The target is a DNA-binding transcriptional regulator of the Xre family from Actinomycetes, or possibly one domain of it. Our binder is a nanobody, and its site is a loop of the target together with nearby helices.

Target sequence: MVELDYVWHLREIMAERGMFSTAELRPLLAARGVDLSPSQVYRLVVDKPERLSLRTLMALLDILGCAMHDLIEPLPARTVGE

Starting nanobody: QVQLQESGGGLVQAGGSLRLSCAASGRTDSIYIVGWFRQAPGTEREFVAAIEWNDGKAYYADSVKGRFTISIDKAKNTVYLQMNSLKPEDTAVYYCAAELEPWADVGWQYWGQGTQVTVSS

This is the structural model for those sequences.
Amino acid sequence: MVELDYVWHLREIMAERGMFSTAELRPLLAARGVDLSPSQVYRLVVDKPERLSLRTLMALLDILGCAMHDLIEPLPARTVGE
Amino acid sequence: QVQLQESGGGLVQAGGSLRLSCAASGRTDSIYIVGWFRQAPGTEREFVAAIEWNDGKAYYADSVKGRFTISIDKAKNTVYLQMNSLKPEDTAVYYCAAELEPWADVGWQYWGQGTQVTVSS
Repeated sequence: MVELDYVWHLREIMAERGMFSTAELRPLLAARGVDLSPSQVYRLVVDKPERLSLRTLMALLDILGCAMHDLIEPLPARTVGE
Repeated sequence: QVQLQESGGGLVQAGGSLRLSCAASGRTDSIYIVGWFRQAPGTEREFVAAIEWNDGKAYYADSVKGRFTISIDKAKNTVYLQMNSLKPEDTAVYYCAAELEPWADVGWQYWGQGTQVTVSS
């Protein structure tokens, strides 16, 4: 049975756009009605979220100008010899 | 506490090359990353490239990949932007900037004064 996991690419996409701080992301989220604290944005950037609202997901895609699969990449949960 | 000074701008024909320098002084041991941005008149400032101070990992905007190379000489506290295959669209004032702490709620804090790059057709 194949079980899917995922890779969270937010940091990489932000880096490609010169964004290396939460100060660059937080106001853009707030402008789209997603009000997160600095620590919440920090965890969103440095951690892999297990729960994510669709509202937050749509805001991120709009801000970054990317497709969902650019941000969340499904992977086979099991990889032998890697 | 960090000061940045750009140099190396000028007038060049399309297809030509320039190398920009960003000399850092002050608390350079505190720098996490140095970046280059550019701004043409009537446009928003655009990210060009960045390099992590300590490990040399580089990042590039799509518009410059394959043409521009960022590098660092830590002995001279200087970051370079080698710009090859220049196009008129690369015409802008180029700024270097520094960020001290990764993923803090403080963006690019320190900026140089800018150096003009003009690419004629």

Residues are numbered sequentially along each chain, without antibody numbering. All structures and binding effects here come from computation, not from laboratory measurement.

The target's loop runs from G18 to A23. At the start, its F20 is surrounded by the binder's I33, A50, Y59, E99, W103 and W108. In CDR3, W103 also reaches the target's R11, M14, M19, Y42, V45 and V46, while A104 and D105 hydrogen-bond to its T22. Each variant swaps a few binder residues and is compared with the parent sequence, the best design so far.

We begin with Y32→L and I33→L in CDR1 and A104→V in CDR3, a combination predicted to be deleterious. In the parent, Y32 grazes the target's F20, I33 rests against it, and the backbone of A104 bonds to T22. The model cannot place this variant reliably, so we cannot tell which swap is responsible.

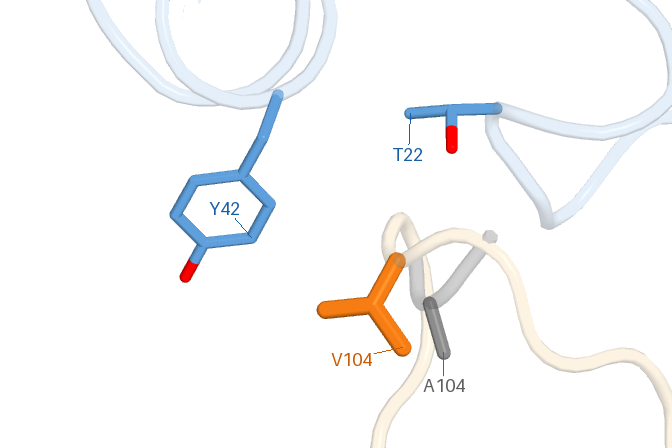
A104→V beside the target's T22 and Y42, with the old side chain gray, the new one orange and target residues blue. Throughout, dashed lines are the polar contacts of just the one model drawn; the text counts only contacts that most of the models share.

With Y32→F, Y59→R in CDR2 and D105→R, the nanobody is less likely to bind, by the model. Y59 lay against the target's A15 and F20, and D105 formed a salt bridge with its R26. No dependable pose emerges, but arginine at 105 could turn that attraction into repulsion.

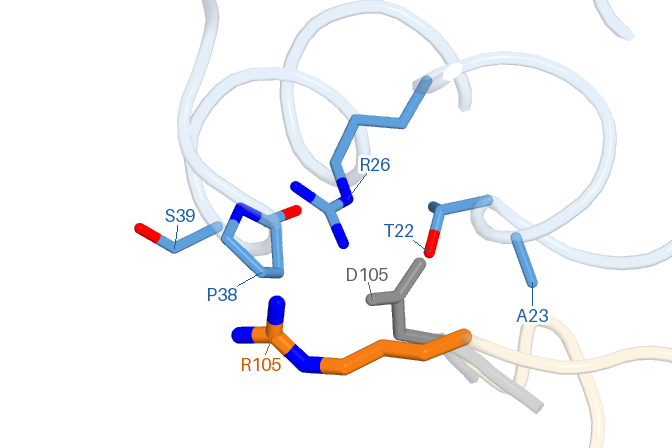
D105→R, laid onto the parent's pose, with the target's T22, A23, R26, P38 and S39.

Next come I33→F, Y59→L and G107→W, together predicted to be strongly deleterious. The first two positions flank the target's F20, and G107 sits lightly against its S21 and A23. Two larger side chains may crowd the loop, though the variant's placement is too uncertain to show this.

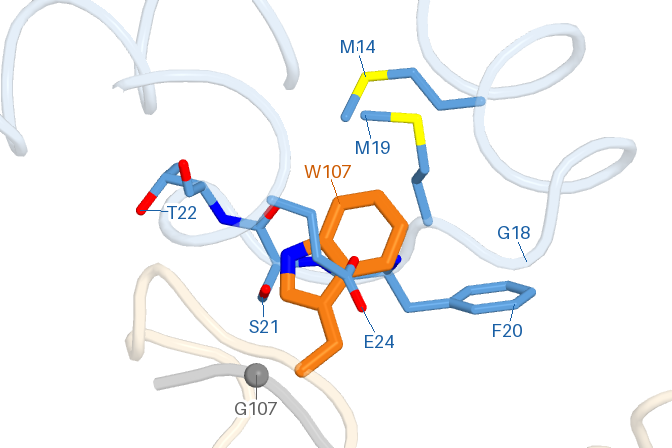
G107→W, laid onto the parent's pose, with the target's M14, loop residues G18 to T22, and E24.

Pairing E101→Q with D105→F in CDR3 is predicted to be deleterious. E101 had no lasting contact, whereas D105 bonded to the target's T22, A23 and R26. The new pose is unresolved, but phenylalanine cannot reproduce an aspartate's side-chain hydrogen bonds or salt bridge.

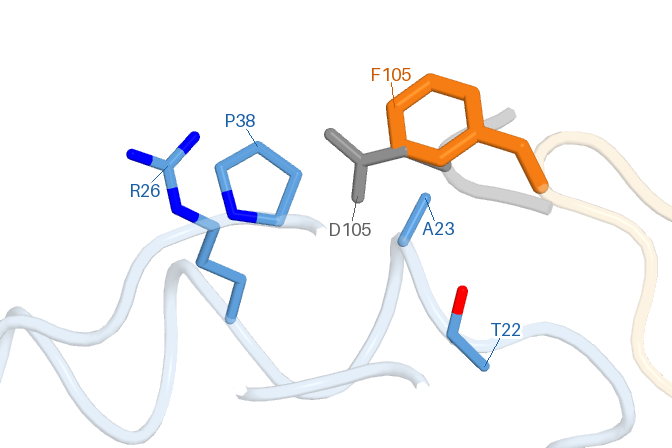
D105→F with the target's T22, A23, R26 and P38.

Now take I33→V and A104→T. This variant is more likely to bind, by the model, and becomes the parent sequence. The smaller valine still meets the target's F20, and threonine keeps the backbone bonds to T22. Elsewhere, the binder's Y59 gains contact with E16, while W103 lets go of S21 and D105 of A23. These shifts offer no clear explanation for the gain.

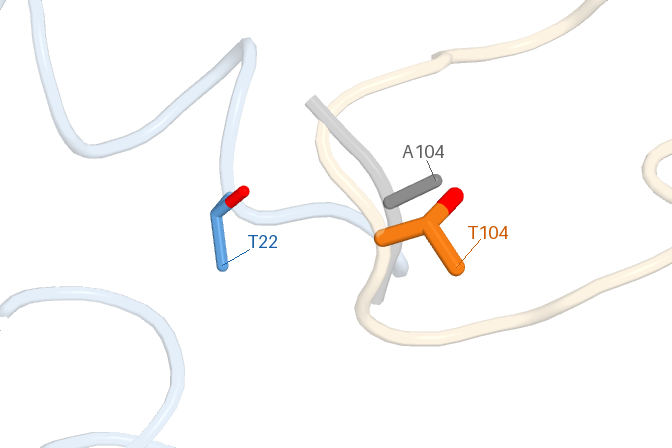
A104→T next to the target's T22.

E52→I and N54→S in CDR2, with V106→I in CDR3, are predicted to be beneficial, and all three are carried forward. E52 made no regular contact, but isoleucine reaches the target's F20, plausibly giving that ring a more suitable, nonpolar neighbor. Position 54 stays off the target, and I106 only brushes A23. The binder's K57 also gains a salt bridge with the target's E12, which may contribute.

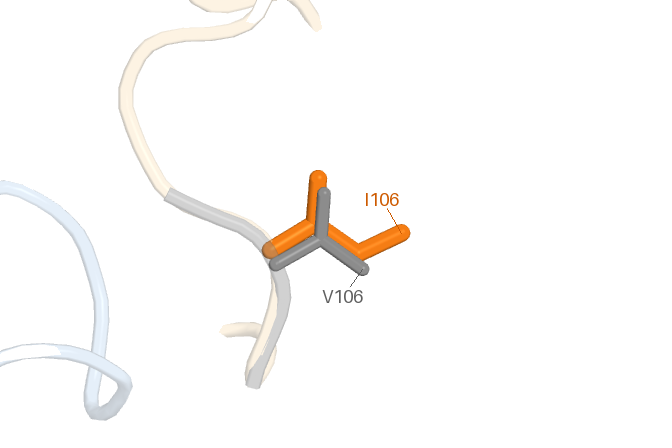
V106→I, with no target residue close enough to be drawn.

The CDR3 swaps I106→L, G107→I and W108→N leave the nanobody much less likely to bind, by the model. L106 remains peripheral, and I107 now leans on the target's A23. W108 had covered F20 and hydrogen-bonded to the backbone of G18; asparagine does neither. The binder's I52 also leaves F20, so exposure of that ring probably outweighs the new contacts along the loop.

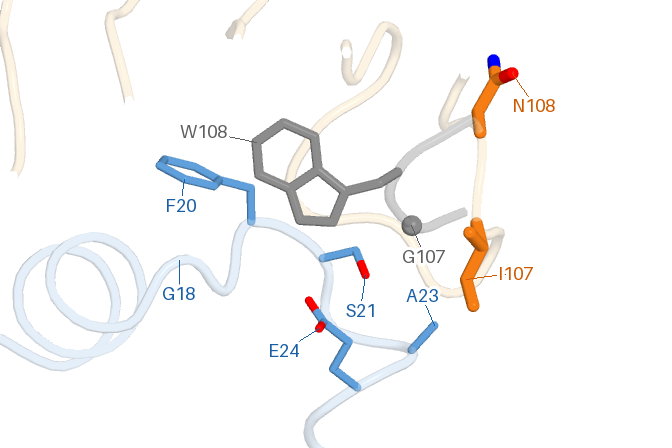
G107→I and W108→N with the target's G18, F20, S21, A23 and E24.

Consider A58→T in CDR2, with E99→L and W108→F in CDR3. The set is predicted to be beneficial and gives us a new parent sequence. Position 58 stays out of contact, while L99 and F108 both keep their hold on the target's F20. Leucine suits an aromatic neighbor, and it removes a negative charge that lay near the target's E24 in the starting design. The tryptophan's hydrogen bond to G18 goes, as does a bond from the binder's D105 to T22, suggesting that nonpolar cover matters more here than those bonds.

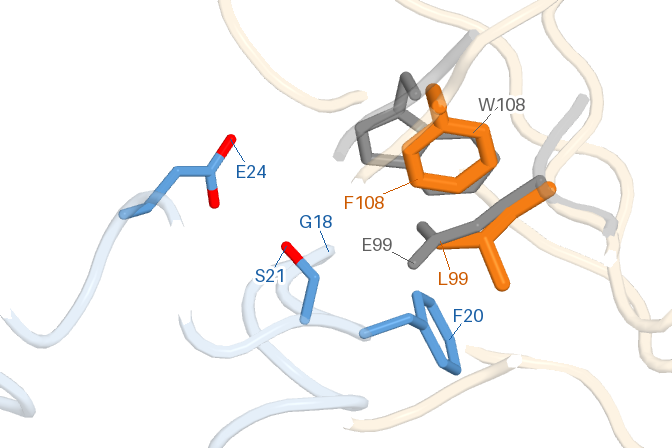
W108→F and E99→L with the target's G18, F20, S21 and E24.

A variant carrying W103→G, T104→A and I106→S is predicted to be highly deleterious. W103 spanned the target's R11, M14, M19, F20, V45 and V46, while T104 bonded to T22 and I106 skimmed S21. The model finds no convincing arrangement. Removing the broad tryptophan ring is the likeliest cause, although it is not tested alone.

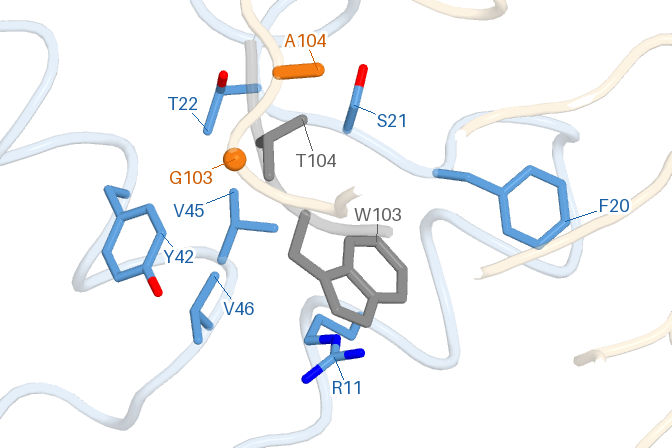
W103→G and T104→A with the target's R11, F20, S21, T22, Y42, V45 and V46.

With A50→T in CDR2 and T104→N, binding becomes far less likely, by the model. Yet T50 still touches the target's F20, N104 keeps the backbone bonds to T22, and the binder's W103 adds contact with S21. The contacts do not explain this result, though a larger, polar residue at 50 may fit poorly beside F20.

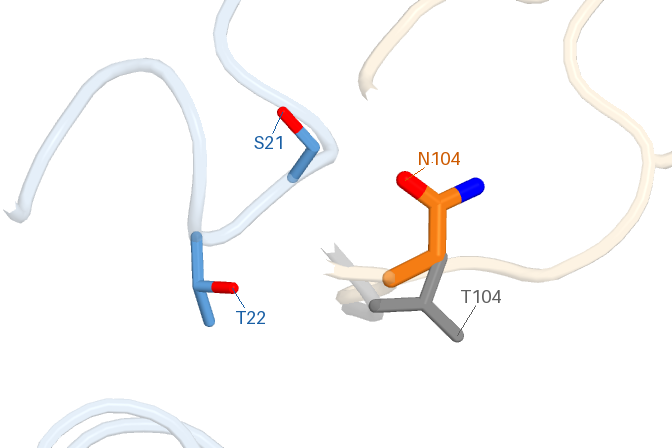
T104→N beside the target's S21 and T22.

P102→L, T104→Y and I106→Q, all in CDR3, are predicted to be strongly deleterious. Leucine meets the target's F20 more fully than proline did, tyrosine preserves the bonds to T22, and glutamine stays at the fringe. Again the contacts show no obvious loss. Perhaps proline was helping CDR3 hold its shape.

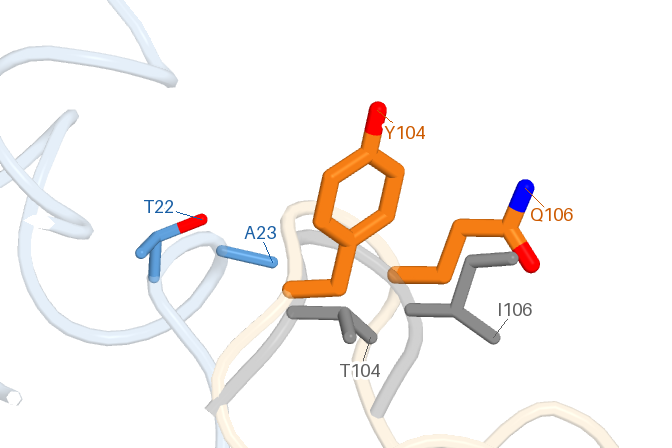
T104→Y and I106→Q with the target's T22 and A23.

When W103→S joins I106→G, the nanobody is much less likely to bind, by the model. Serine keeps none of the tryptophan's contacts, including its backbone bond with the target's F20, and the binder's T104 loses its bonds to T22. G106 gains a backbone hydrogen bond to S21, which seems a poor exchange. The large ring may help hold the neighboring backbone against the target.

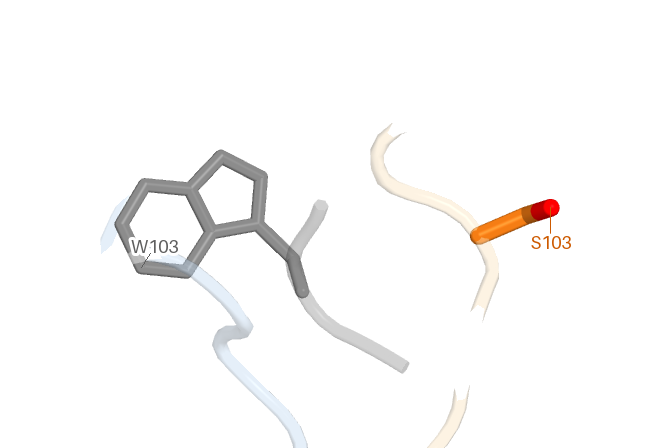
W103→S, with the parent laid onto the new pose and no target residue close enough to be drawn.

The combination of A50→T, W103→H and D105→L is predicted to be severely deleterious. In the parent, A50 adjoins the target's F20, and D105 by now only skims T22 and A23. The variant has no trustworthy pose. Histidine is smaller and more polar than tryptophan and may fill the methionine and valine patch poorly, but A50→T has also appeared in a weaker variant.

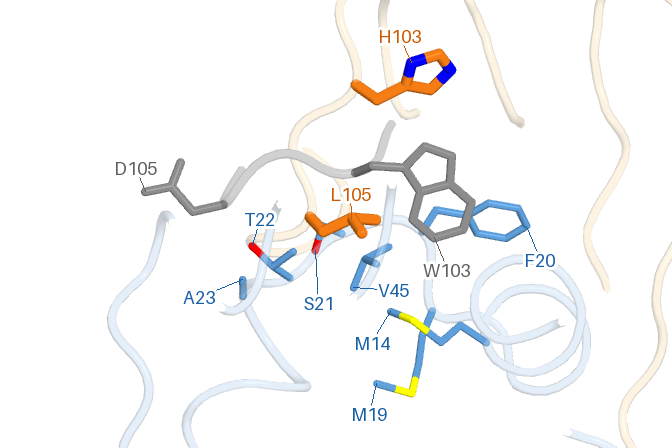
W103→H and D105→L, laid onto the parent's pose, with the target's M14, M19 to A23, and V45.

I52→E, W103→Y and T104→A make binding far less likely, by the model. Tyrosine keeps the target's F20, V45 and V46, reaches S21 and Y42, and hydrogen-bonds to R11, but it loses M14 and M19. E52 gives up a light touch on F20, and A104 misses the bonds to T22, although alanine made them at the start. The binder's D105 regains polar contacts with T22, A23 and R26, apparently without making up for those losses.

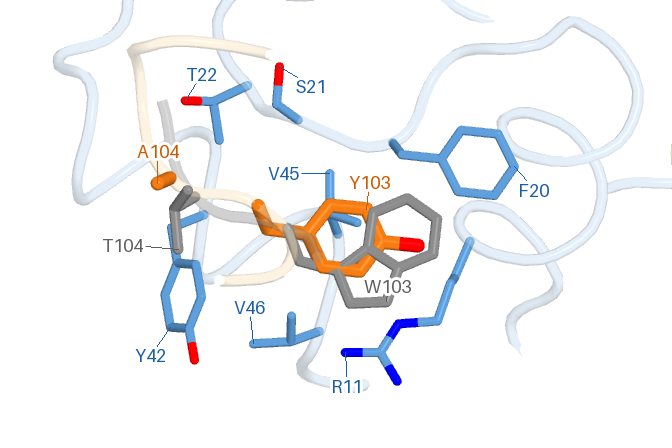
W103→Y and T104→A with the target's R11, F20, S21, T22, Y42, V45 and V46.

Then we have T104→Y with F108→L, predicted to be very deleterious. Y104 keeps the bonds to the target's T22 and adds contact with Y42, and the binder's D105 gains hydrogen bonds. Leucine at 108, however, no longer reaches F20. As with asparagine there, the lost aromatic contact is a plausible cause, though tyrosine at 104 may share the responsibility.

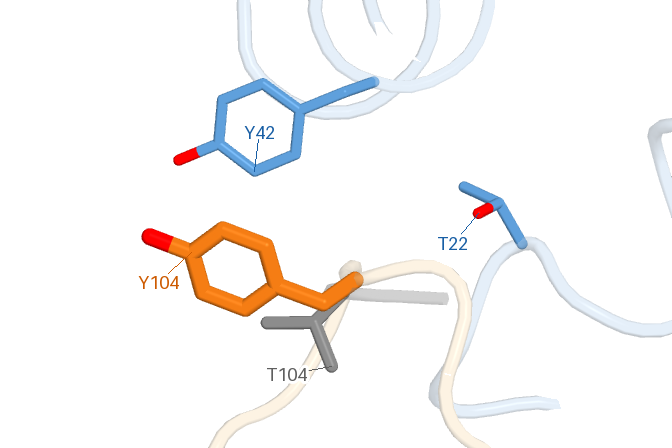
T104→Y with the target's T22 and Y42.

Introducing I52→E and L99→K leaves the nanobody much less likely to bind, by the model. Both swaps put a charge where a nonpolar side chain bordered the target's F20. No reliable complex is predicted, but charged groups are generally costly to shield from water beside a hydrophobic ring.

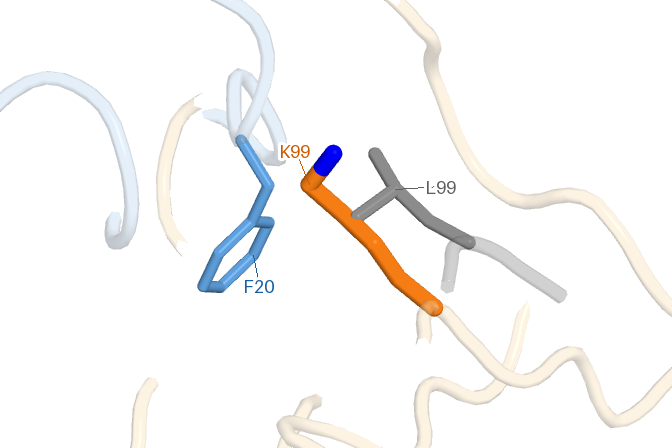
L99→K beside the target's F20.

P102→V, D105→E and F108→L are together predicted to be strongly deleterious. P102 and D105 made only glancing contacts, while F108 lay against the target's F20. The model cannot settle on a placement, so the cause is uncertain, but the result again fits a preference for an aromatic ring at 108.

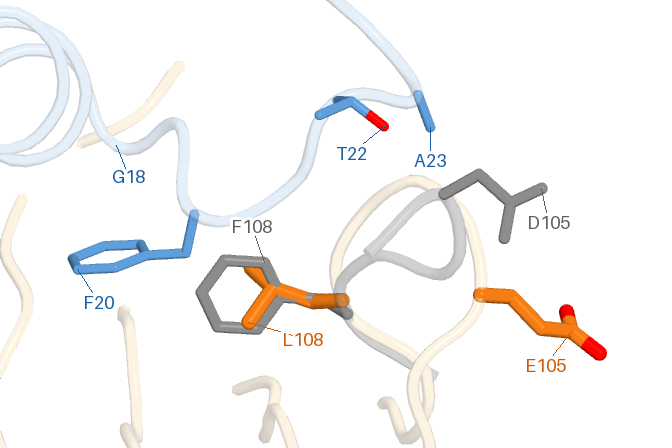
D105→E and F108→L, laid onto the parent's pose, with the target's G18, F20, T22 and A23.

The best design overall therefore carries I33→V, E52→I, N54→S, A58→T, E99→L, A104→T, V106→I and W108→F. By the model it is far more likely to bind than the starting nanobody, and its interface is predicted with moderate confidence.

Final nanobody: QVQLQESGGGLVQAGGSLRLSCAASGRTDSIYVVGWFRQAPGTEREFVAAIIWSDGKTYYADSVKGRFTISIDKAKNTVYLQMNSLKPEDTAVYYCAALLEPWTDIGFQYWGQGTQVTVSS

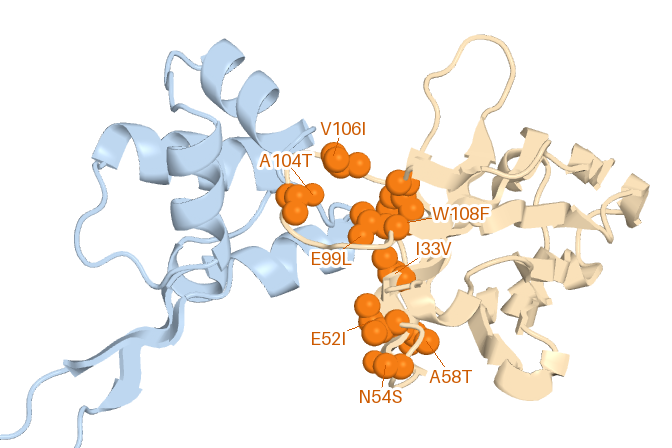
The whole final complex, with the target pale blue, the binder pale orange and the side chains that differ from the start as orange spheres.

So what does this target want? The predictions favor a largely nonpolar enclosure for its F20, built from the binder's Y32, V33, A50, Y59, L99, W103 and F108. They favor tryptophan at 103, which covers the target's M14, M19, V45 and V46, and an aromatic ring at 108. The backbones of binder positions 103 and 104 should stay paired with the target's F20 and T22, with threonine at 104 in the best design. At the rim, the binder's F47 meets R17 and G18, while K57 and Y59 offer a positive charge and a hydrogen bond to E12.

Because the swaps came in groups, these individual preferences remain inferences. The predictions argue against shrinking W103, losing the ring at 108, placing charges at 52 and 99, or enlarging the residues at 33 and 50. Extra hydrogen bonds at the edge are not expected to compensate for uncovering the hydrophobic center of the site.